The target was a DUF6292 family protein from an unclassified Amycolatopsis.

Target sequence: MSILIDFGRDTEFSFERGLRGYVAAVARAVGVGLESCTLDAGTPAAAYIALDWRLTRFPGHDLALVWDETHGWAAAIEDADGATVLTYLGGSVLPEPRAVVRFLAAVRAGDPDAGTLAAPALREPGDHEELLATLVH

Starting minibinder sequence: SNDEGKAENLRTMRRFLESLLRDIQRALKFMGHLMTEAQKATARELIRQAEDALAHARSYRDINRAVRAIHRDFVALVESVARN

All the structures and binding effects described here were computed, and none was measured.

The first trial put glutamate in place of Arg68, in the binder's third helix, and gave a poorer predicted binder. The arginine had formed a salt bridge with the target's Asp62, whereas the variant could not be placed reliably on the target. Reversing the charge probably turned an attraction into a repulsion, and the starting design remained the parent sequence.

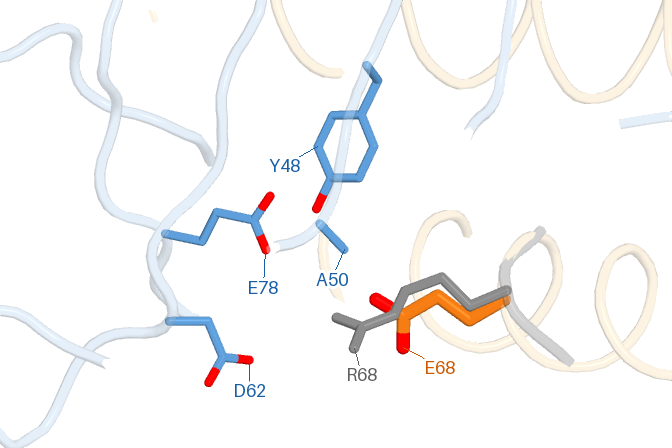
Glutamate (orange) in place of Arg68 (gray), laid onto the parent's pose, with target residues Tyr48, Ala50, Asp62 and Glu78 in blue. Throughout, dashed lines are the polar contacts of just the one model drawn; the description keeps to bonds found in a majority of the models.

Histidine in place of Arg15, in the binder's first helix, was predicted to destabilize the complex. Arg15 had lain against the target's Asp40 and Pro44, forming a salt bridge with the former and a hydrogen bond to the backbone of the latter. No dependable binding mode emerged for the variant, perhaps because histidine is shorter and mostly uncharged.

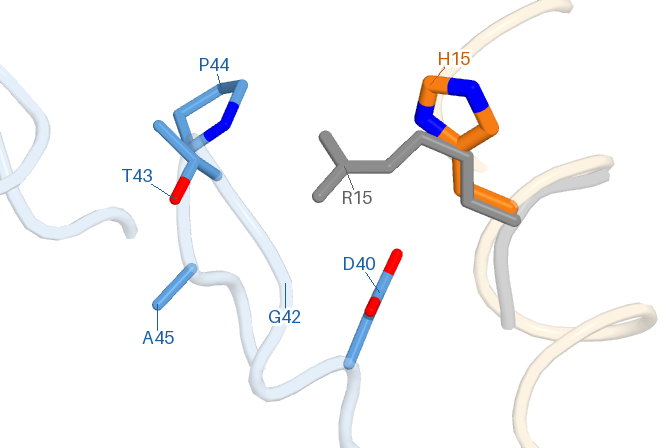
Histidine in place of Arg15, near target residues Asp40, Thr43 and Pro44.

With glutamate in place of Arg15, predicted binding was also weaker. The binder's position was again uncertain, so there were no new contacts to inspect. A carboxylate, however, would be expected to repel the target's Asp40 and could not donate a hydrogen bond to its Pro44 backbone.

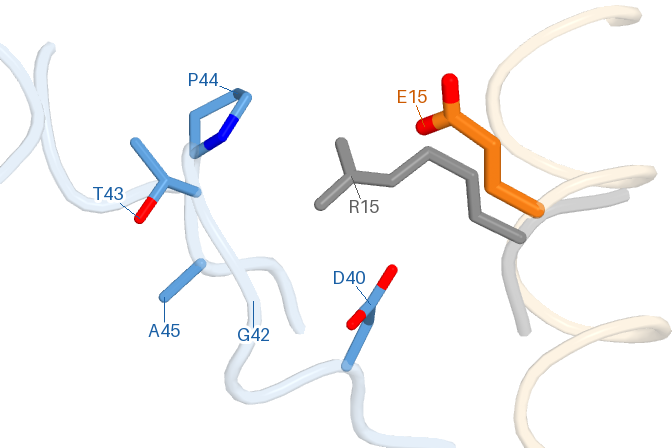
Glutamate in place of Arg15, with the target's Asp40 and Gly42 through Ala45.

Lysine in place of Arg26, further along the first helix, was predicted to be tolerated. The arginine had rested on the target's Phe7 and paired with its Glu16, while lying close to the like charge of its Arg20. Lysine only grazed Phe7 and Glu16, which suggested that close contact with them was dispensable, at least while the positive charge remained. The substitution was not kept.

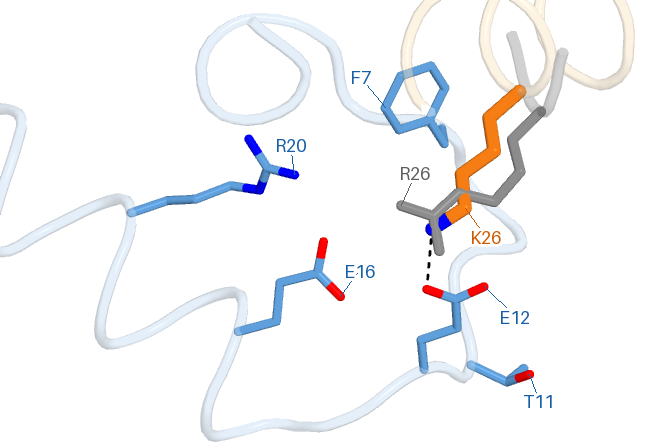
Lysine in place of Arg26, with target residues Phe7, Glu16 and Arg20.

Leucine in place of Lys6, near the binder's amino terminus, left predicted binding about the same. Leucine still lay against the target's Asp81 but could not form the lysine's salt bridge with it, and the binder's Arg26 lost contact with the target's Phe7. That salt bridge seemed to contribute little in this background. The parent sequence retained Lys6.

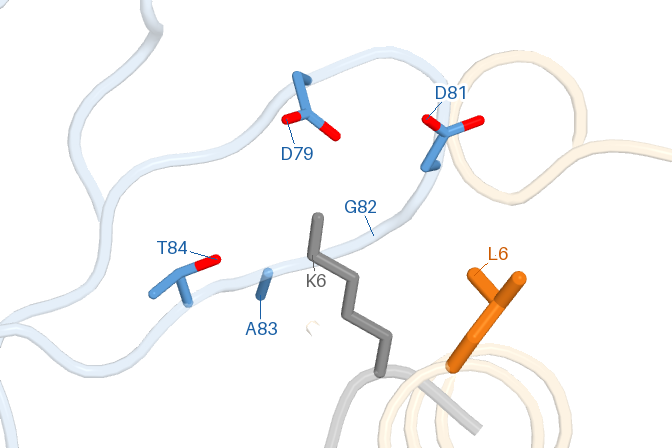
Leucine in place of Lys6, beside the target's Asp79, Asp81 and Gly82.

Tyrosine in place of Arg15 was predicted to be damaging. The arginine's contacts with the target's Asp40 and Pro44 gave way to a complex with no well-defined arrangement. Histidine, glutamate and tyrosine had now fared alike, suggesting that the starting design relied on a long, positively charged side chain here.

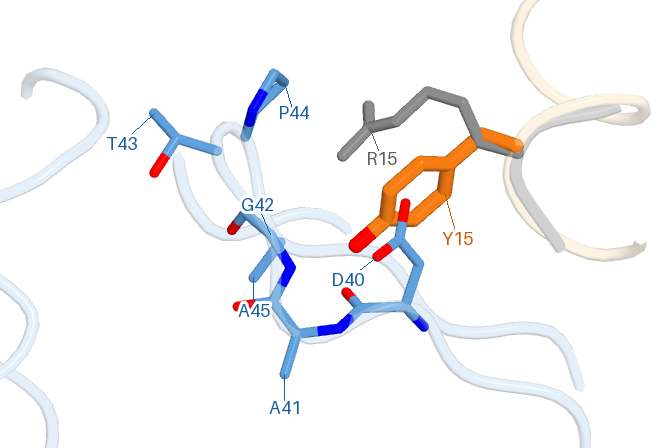
Tyrosine in place of Arg15, laid onto the parent's pose beside target residues Asp40 through Ala45.

Tyrosine in place of Ala27, in the first helix, made a poorer predicted binder. The alanine had just brushed the target's Ile5 and Phe7, and the variant found no convincing seat on the target. There may have been too little room for an aromatic ring, although no clash could be confirmed.

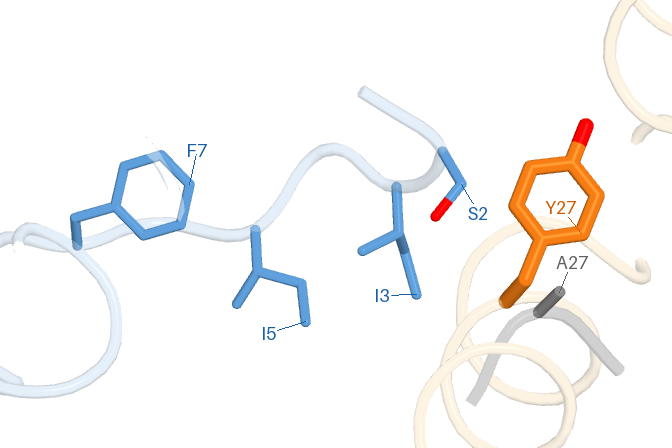
Tyrosine in place of Ala27, with the target's Ser2, Ile3, Ile5 and Phe7.

Glutamine in place of Thr12, also in the first helix, was predicted to be advantageous, and this variant became the parent sequence. Threonine had made glancing contact with the target's Ala46, and glutamine reached its Asp40 as well, just as lightly. Such faint contacts hardly explained the gain. Glutamine generally suits a helix better than beta-branched threonine does, which may have contributed.

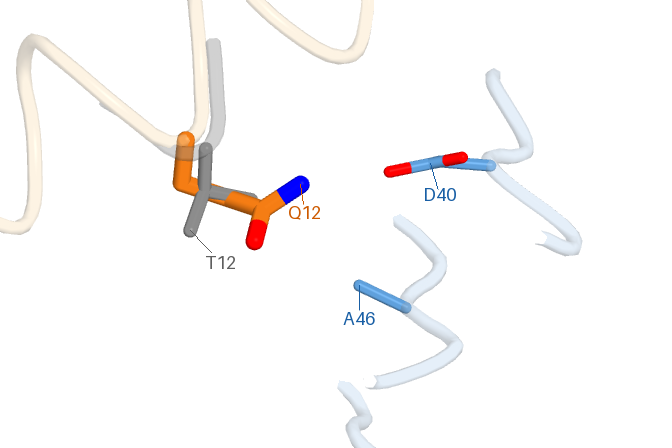
Glutamine in place of Thr12, near target residues Asp40 and Ala46.

With methionine in place of Asn9, a turn earlier in that helix, predicted binding was stronger, and the substitution was carried forward. Asparagine had touched the target's Gly82 and Ala83 and hydrogen-bonded to the Ala83 backbone. Methionine gave up that bond and settled against the target's Val66 and Ala83, a nonpolar patch that plausibly suited its flexible, hydrophobic side chain. Its neighbours in the binder adjusted too: Lys6 moved from the target's Asp81 to its Gly82 and a salt bridge with its Asp79, Gln12 closed onto the target's Ala46, and Arg15 lost its salt bridge with the target's Asp40.

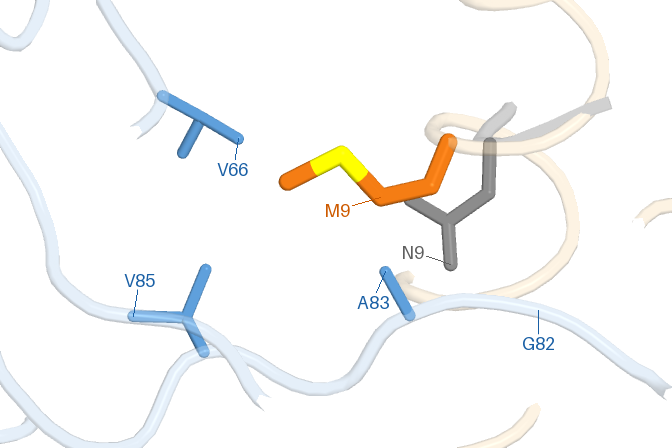
Methionine in place of Asn9, with the target's Val66, Gly82, Ala83 and Val85.

Aspartate in place of Met31, toward the far end of the first helix, was predicted to stabilize the complex and joined the parent sequence. By then the methionine had no consistent contact with the target, and aspartate merely skimmed the target's Ser2, so the contacts offered little explanation. Exchanging an unused hydrophobic side chain for a readily solvated one may have helped.

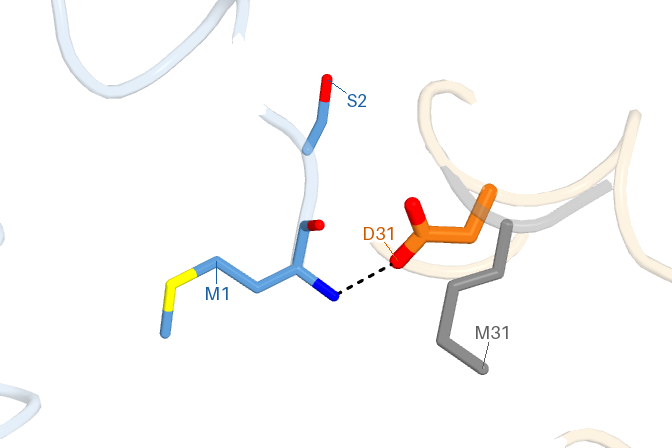
Aspartate in place of Met31, near target residues Met1 and Ser2.

The next trial combined leucine in place of Gly5 with leucine in place of Phe30, both in the first helix, and predicted binding was weaker. Gly5 had faintly touched the target's Ala83, whereas Leu5 found no lasting partner. Leu30 kept the phenylalanine's contact with the target's Ser2 and added its Met1. Elsewhere, the binder's Lys6 and Met9 came away from the target's Gly82 and Val66, respectively. This trial alone could not separate the two substitutions, and neither was kept.

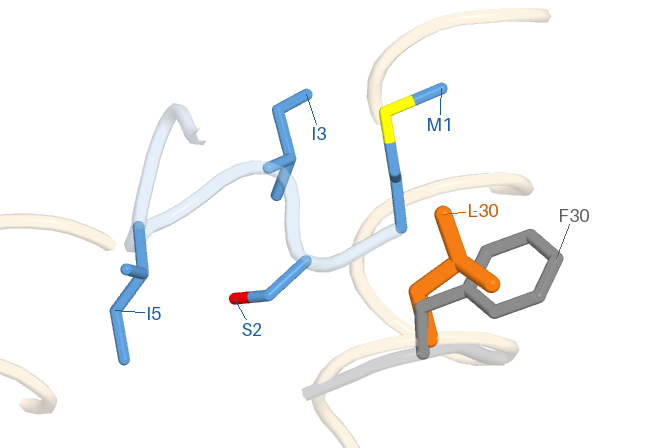
Leucine in place of Phe30, with the target's Met1, Ser2, Ile3 and Ile5.

Alanine in place of Tyr60, in the third helix, gave a much poorer predicted binder. The tyrosine had hydrogen-bonded to the target's Glu78 and lain across its Glu78, Asp81, Gly82 and Ala83. Alanine scarcely reached Asp81 and Gly82. The binder's Lys6 also slipped back from the target's Asp79 and Gly82 to Asp81, and the binder's Met9 left the target's Val66. Losing both the ring's broad surface and its hydroxyl probably removed an anchor for this end of the interface.

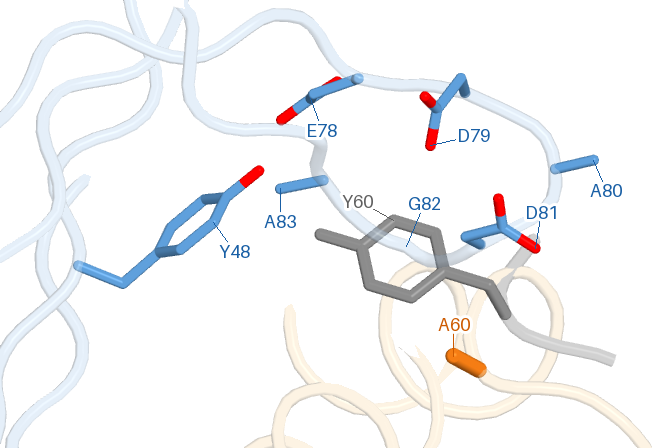
Alanine in place of Tyr60, with the target's Tyr48 and Glu78 through Ala83.

Histidine in place of Asn64, one turn along the third helix, was predicted to be tolerated. It reproduced the asparagine's hydrogen bonds to the target's Tyr48 and Glu78, which probably explained the even result. The binder's Arg68 gained a salt bridge with the target's Asp52, while the binder's Lys6 lost the target's Asp79 and Gly82, and the binder's Met9 lost the target's Val66. Asn64 stayed in the parent sequence.

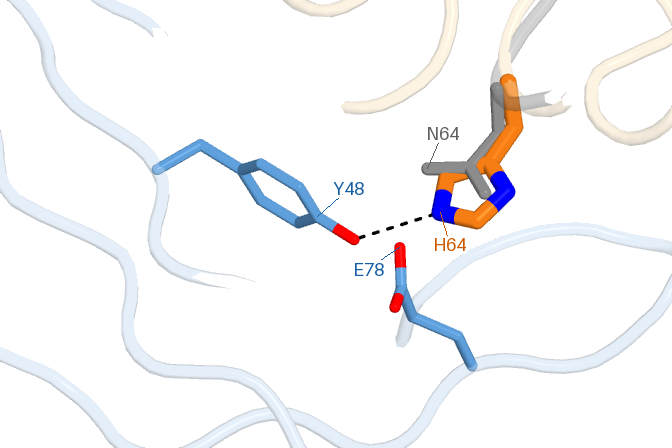
Histidine in place of Asn64, beside target residues Tyr48 and Glu78.

Methionine in place of Arg26, together with glutamate in place of Arg72 in the third helix, was predicted to destabilize the complex severely. Arg26 had formed a salt bridge with the target's Glu16, and methionine held no stable contact. Arg72 had only approached the target's Glu35, whereas glutamate lay against it, bringing two acids together. Both substitutions removed positive charge near target carboxylates, a plausible cause of the loss, but their shares could not be told apart.

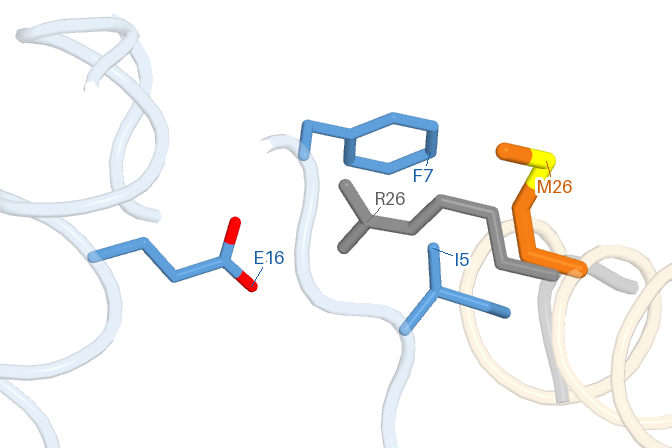
Methionine in place of Arg26, with the target's Ile5, Phe7 and Glu16.

Tyrosine in place of Lys6 was predicted to be highly damaging. The ring lay on the target's Gly82 and Ala83, but the lysine's salt bridge to the target's Asp79 was gone. The binder's Met9 and Tyr60 also lost contact with the target's Val66 and Asp81, respectively. Since leucine had been tolerated here earlier, charge alone was an incomplete explanation. The ring may have disturbed its neighbours, or the lysine may have mattered more once it paired with Asp79.

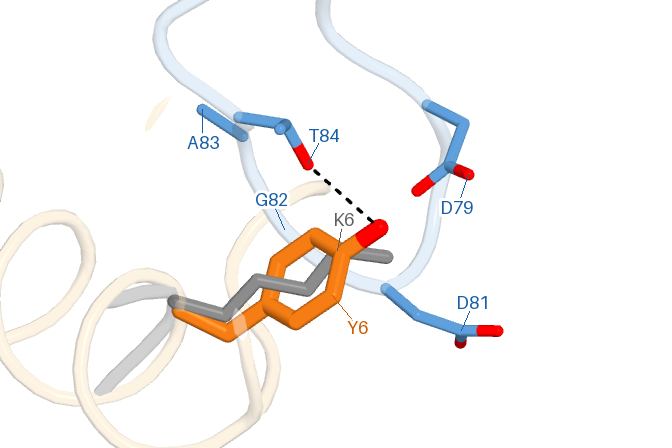
Tyrosine in place of Lys6, with target residues Asp79, Asp81, Gly82 and Ala83.

With isoleucine in place of Tyr60, predicted binding was far weaker. The variant yielded no trustworthy arrangement on the target. Isoleucine is hydrophobic, but it has neither a hydroxyl for the target's Glu78 nor a flat face for its Asp81 through Ala83. Taken with the alanine result, this suggested that the site needed tyrosine's shape, its hydrogen bond, or both.

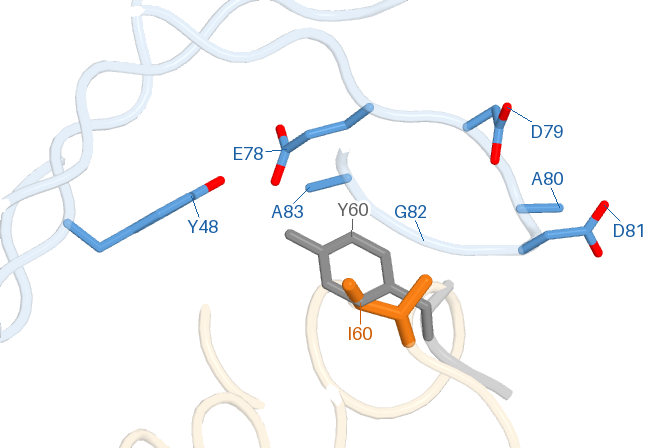
Isoleucine in place of Tyr60, laid onto the parent's pose, with the target's Tyr48 and Glu78 through Ala83.

Leucine in place of Gly5, this time alone, produced a poorer predicted binder. The glycine's slight contact with the target's Ala83 disappeared and leucine established nothing instead, a change too small to account clearly for the result. This substitution could therefore have caused the earlier loss when paired with Leu30, whose own effect remained unknown.

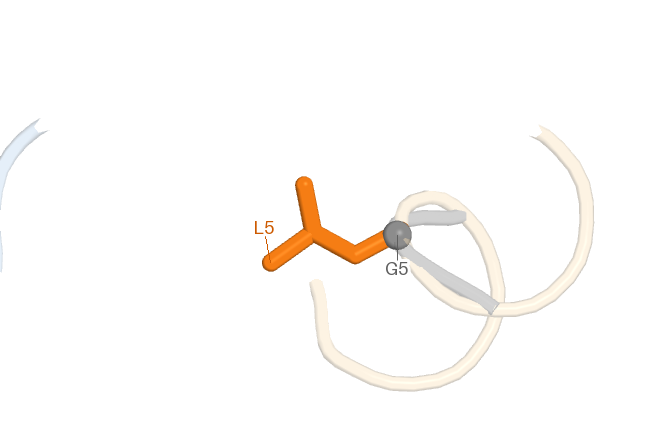
Leucine in place of Gly5, with no target residue near enough to be drawn.

Threonine in place of Val67 and asparagine in place of His71, both in the third helix, together gave a better predicted binder and entered the parent sequence. Threonine rested on the target's Thr38, just as the similarly shaped valine had. His71 had touched the target's Glu35 and Cys37 and hydrogen-bonded to the Cys37 backbone. Asn71 bonded to the backbone of the target's Leu34, Glu35 and Cys37 and lay against its Thr38. A compact amide that both donates and accepts hydrogen bonds seemed well matched to this junction of helix and strand, although neither substitution was tested alone.

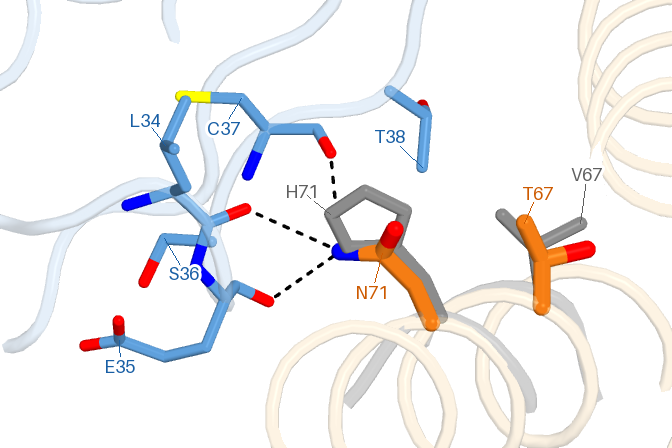
Asparagine in place of His71 and threonine in place of Val67, alongside target residues Leu34 through Thr38.

Glutamate in place of Asp31 made no appreciable difference to predicted binding and was not adopted. Aspartate had hovered at the edge of the target's Ser2, Ile3, Leu4 and Phe7. Glutamate brushed only the target's Met1, and the binder's Val78 lost contact with the target's Ile3. The length of the acidic side chain apparently mattered little at this peripheral position.

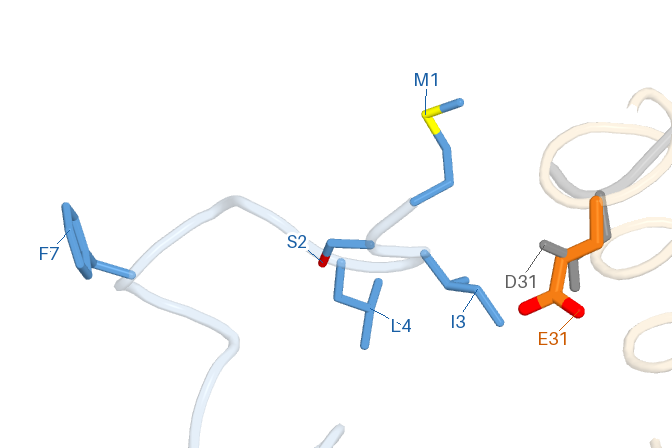
Glutamate in place of Asp31, with the target's Met1 through Leu4 and Phe7.

The best design overall carried Met9, Gln12, Asp31, Thr67 and Asn71, and it was a far better predicted binder than the start, with a confidently modelled interface.

Final minibinder sequence: SNDEGKAEMLRQMRRFLESLLRDIQRALKFDGHLMTEAQKATARELIRQAEDALAHARSYRDINRATRAINRDFVALVESVARN

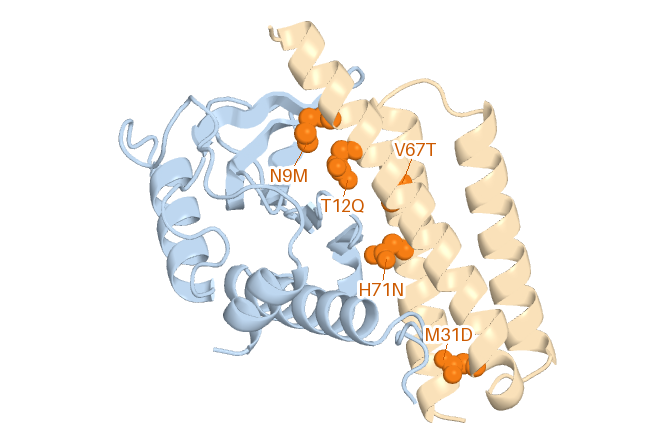
The whole final complex, with the target in pale blue, the binder in pale orange and the side chains that differ from the start as orange spheres.

The predictions favored a binder that laid its first and third helices across the target's strands and neighbouring loops. On the third helix, the clearest preference was for tyrosine at position 60, bonding to the target's Glu78 and covering its Asp81 through Ala83. Position 64 accepted asparagine or histidine as a hydrogen-bonding partner for the target's Tyr48 and Glu78. Threonine at 67 with asparagine at 71 was favored along the target's Leu34 through Thr38. Arginine was preferred to glutamate at 68, although in the final model it lay on the target's Tyr48 and Ala50 without its original salt bridge.

On the first helix, the predictions favored methionine at 9 for the target's Val66 and Ala83, glutamine at 12 beside its Ala46, and an acidic residue at 31, with lysine retained at 6 near the target's Asp79. Arginine outperformed every alternative tried at 15, though it had no firm contact in the final model. Other parts of the modelled interface were never varied: the binder's Phe16 spread over the target's strands, the binder's Ser19 and Asp23 engaged the target's Leu39 backbone and Arg20, and the binder's Phe74, Val78 and Val81 covered the target's Ile3 and Leu4.

The predictions argued against acidic residues at binder positions 15 and 68, and against removing the positive charge at 26 while reversing it at 72, all near target carboxylates. They also disfavored leucine at 5, tyrosine at 6 or 27, and exchanging the binder's Tyr60 for an aliphatic side chain.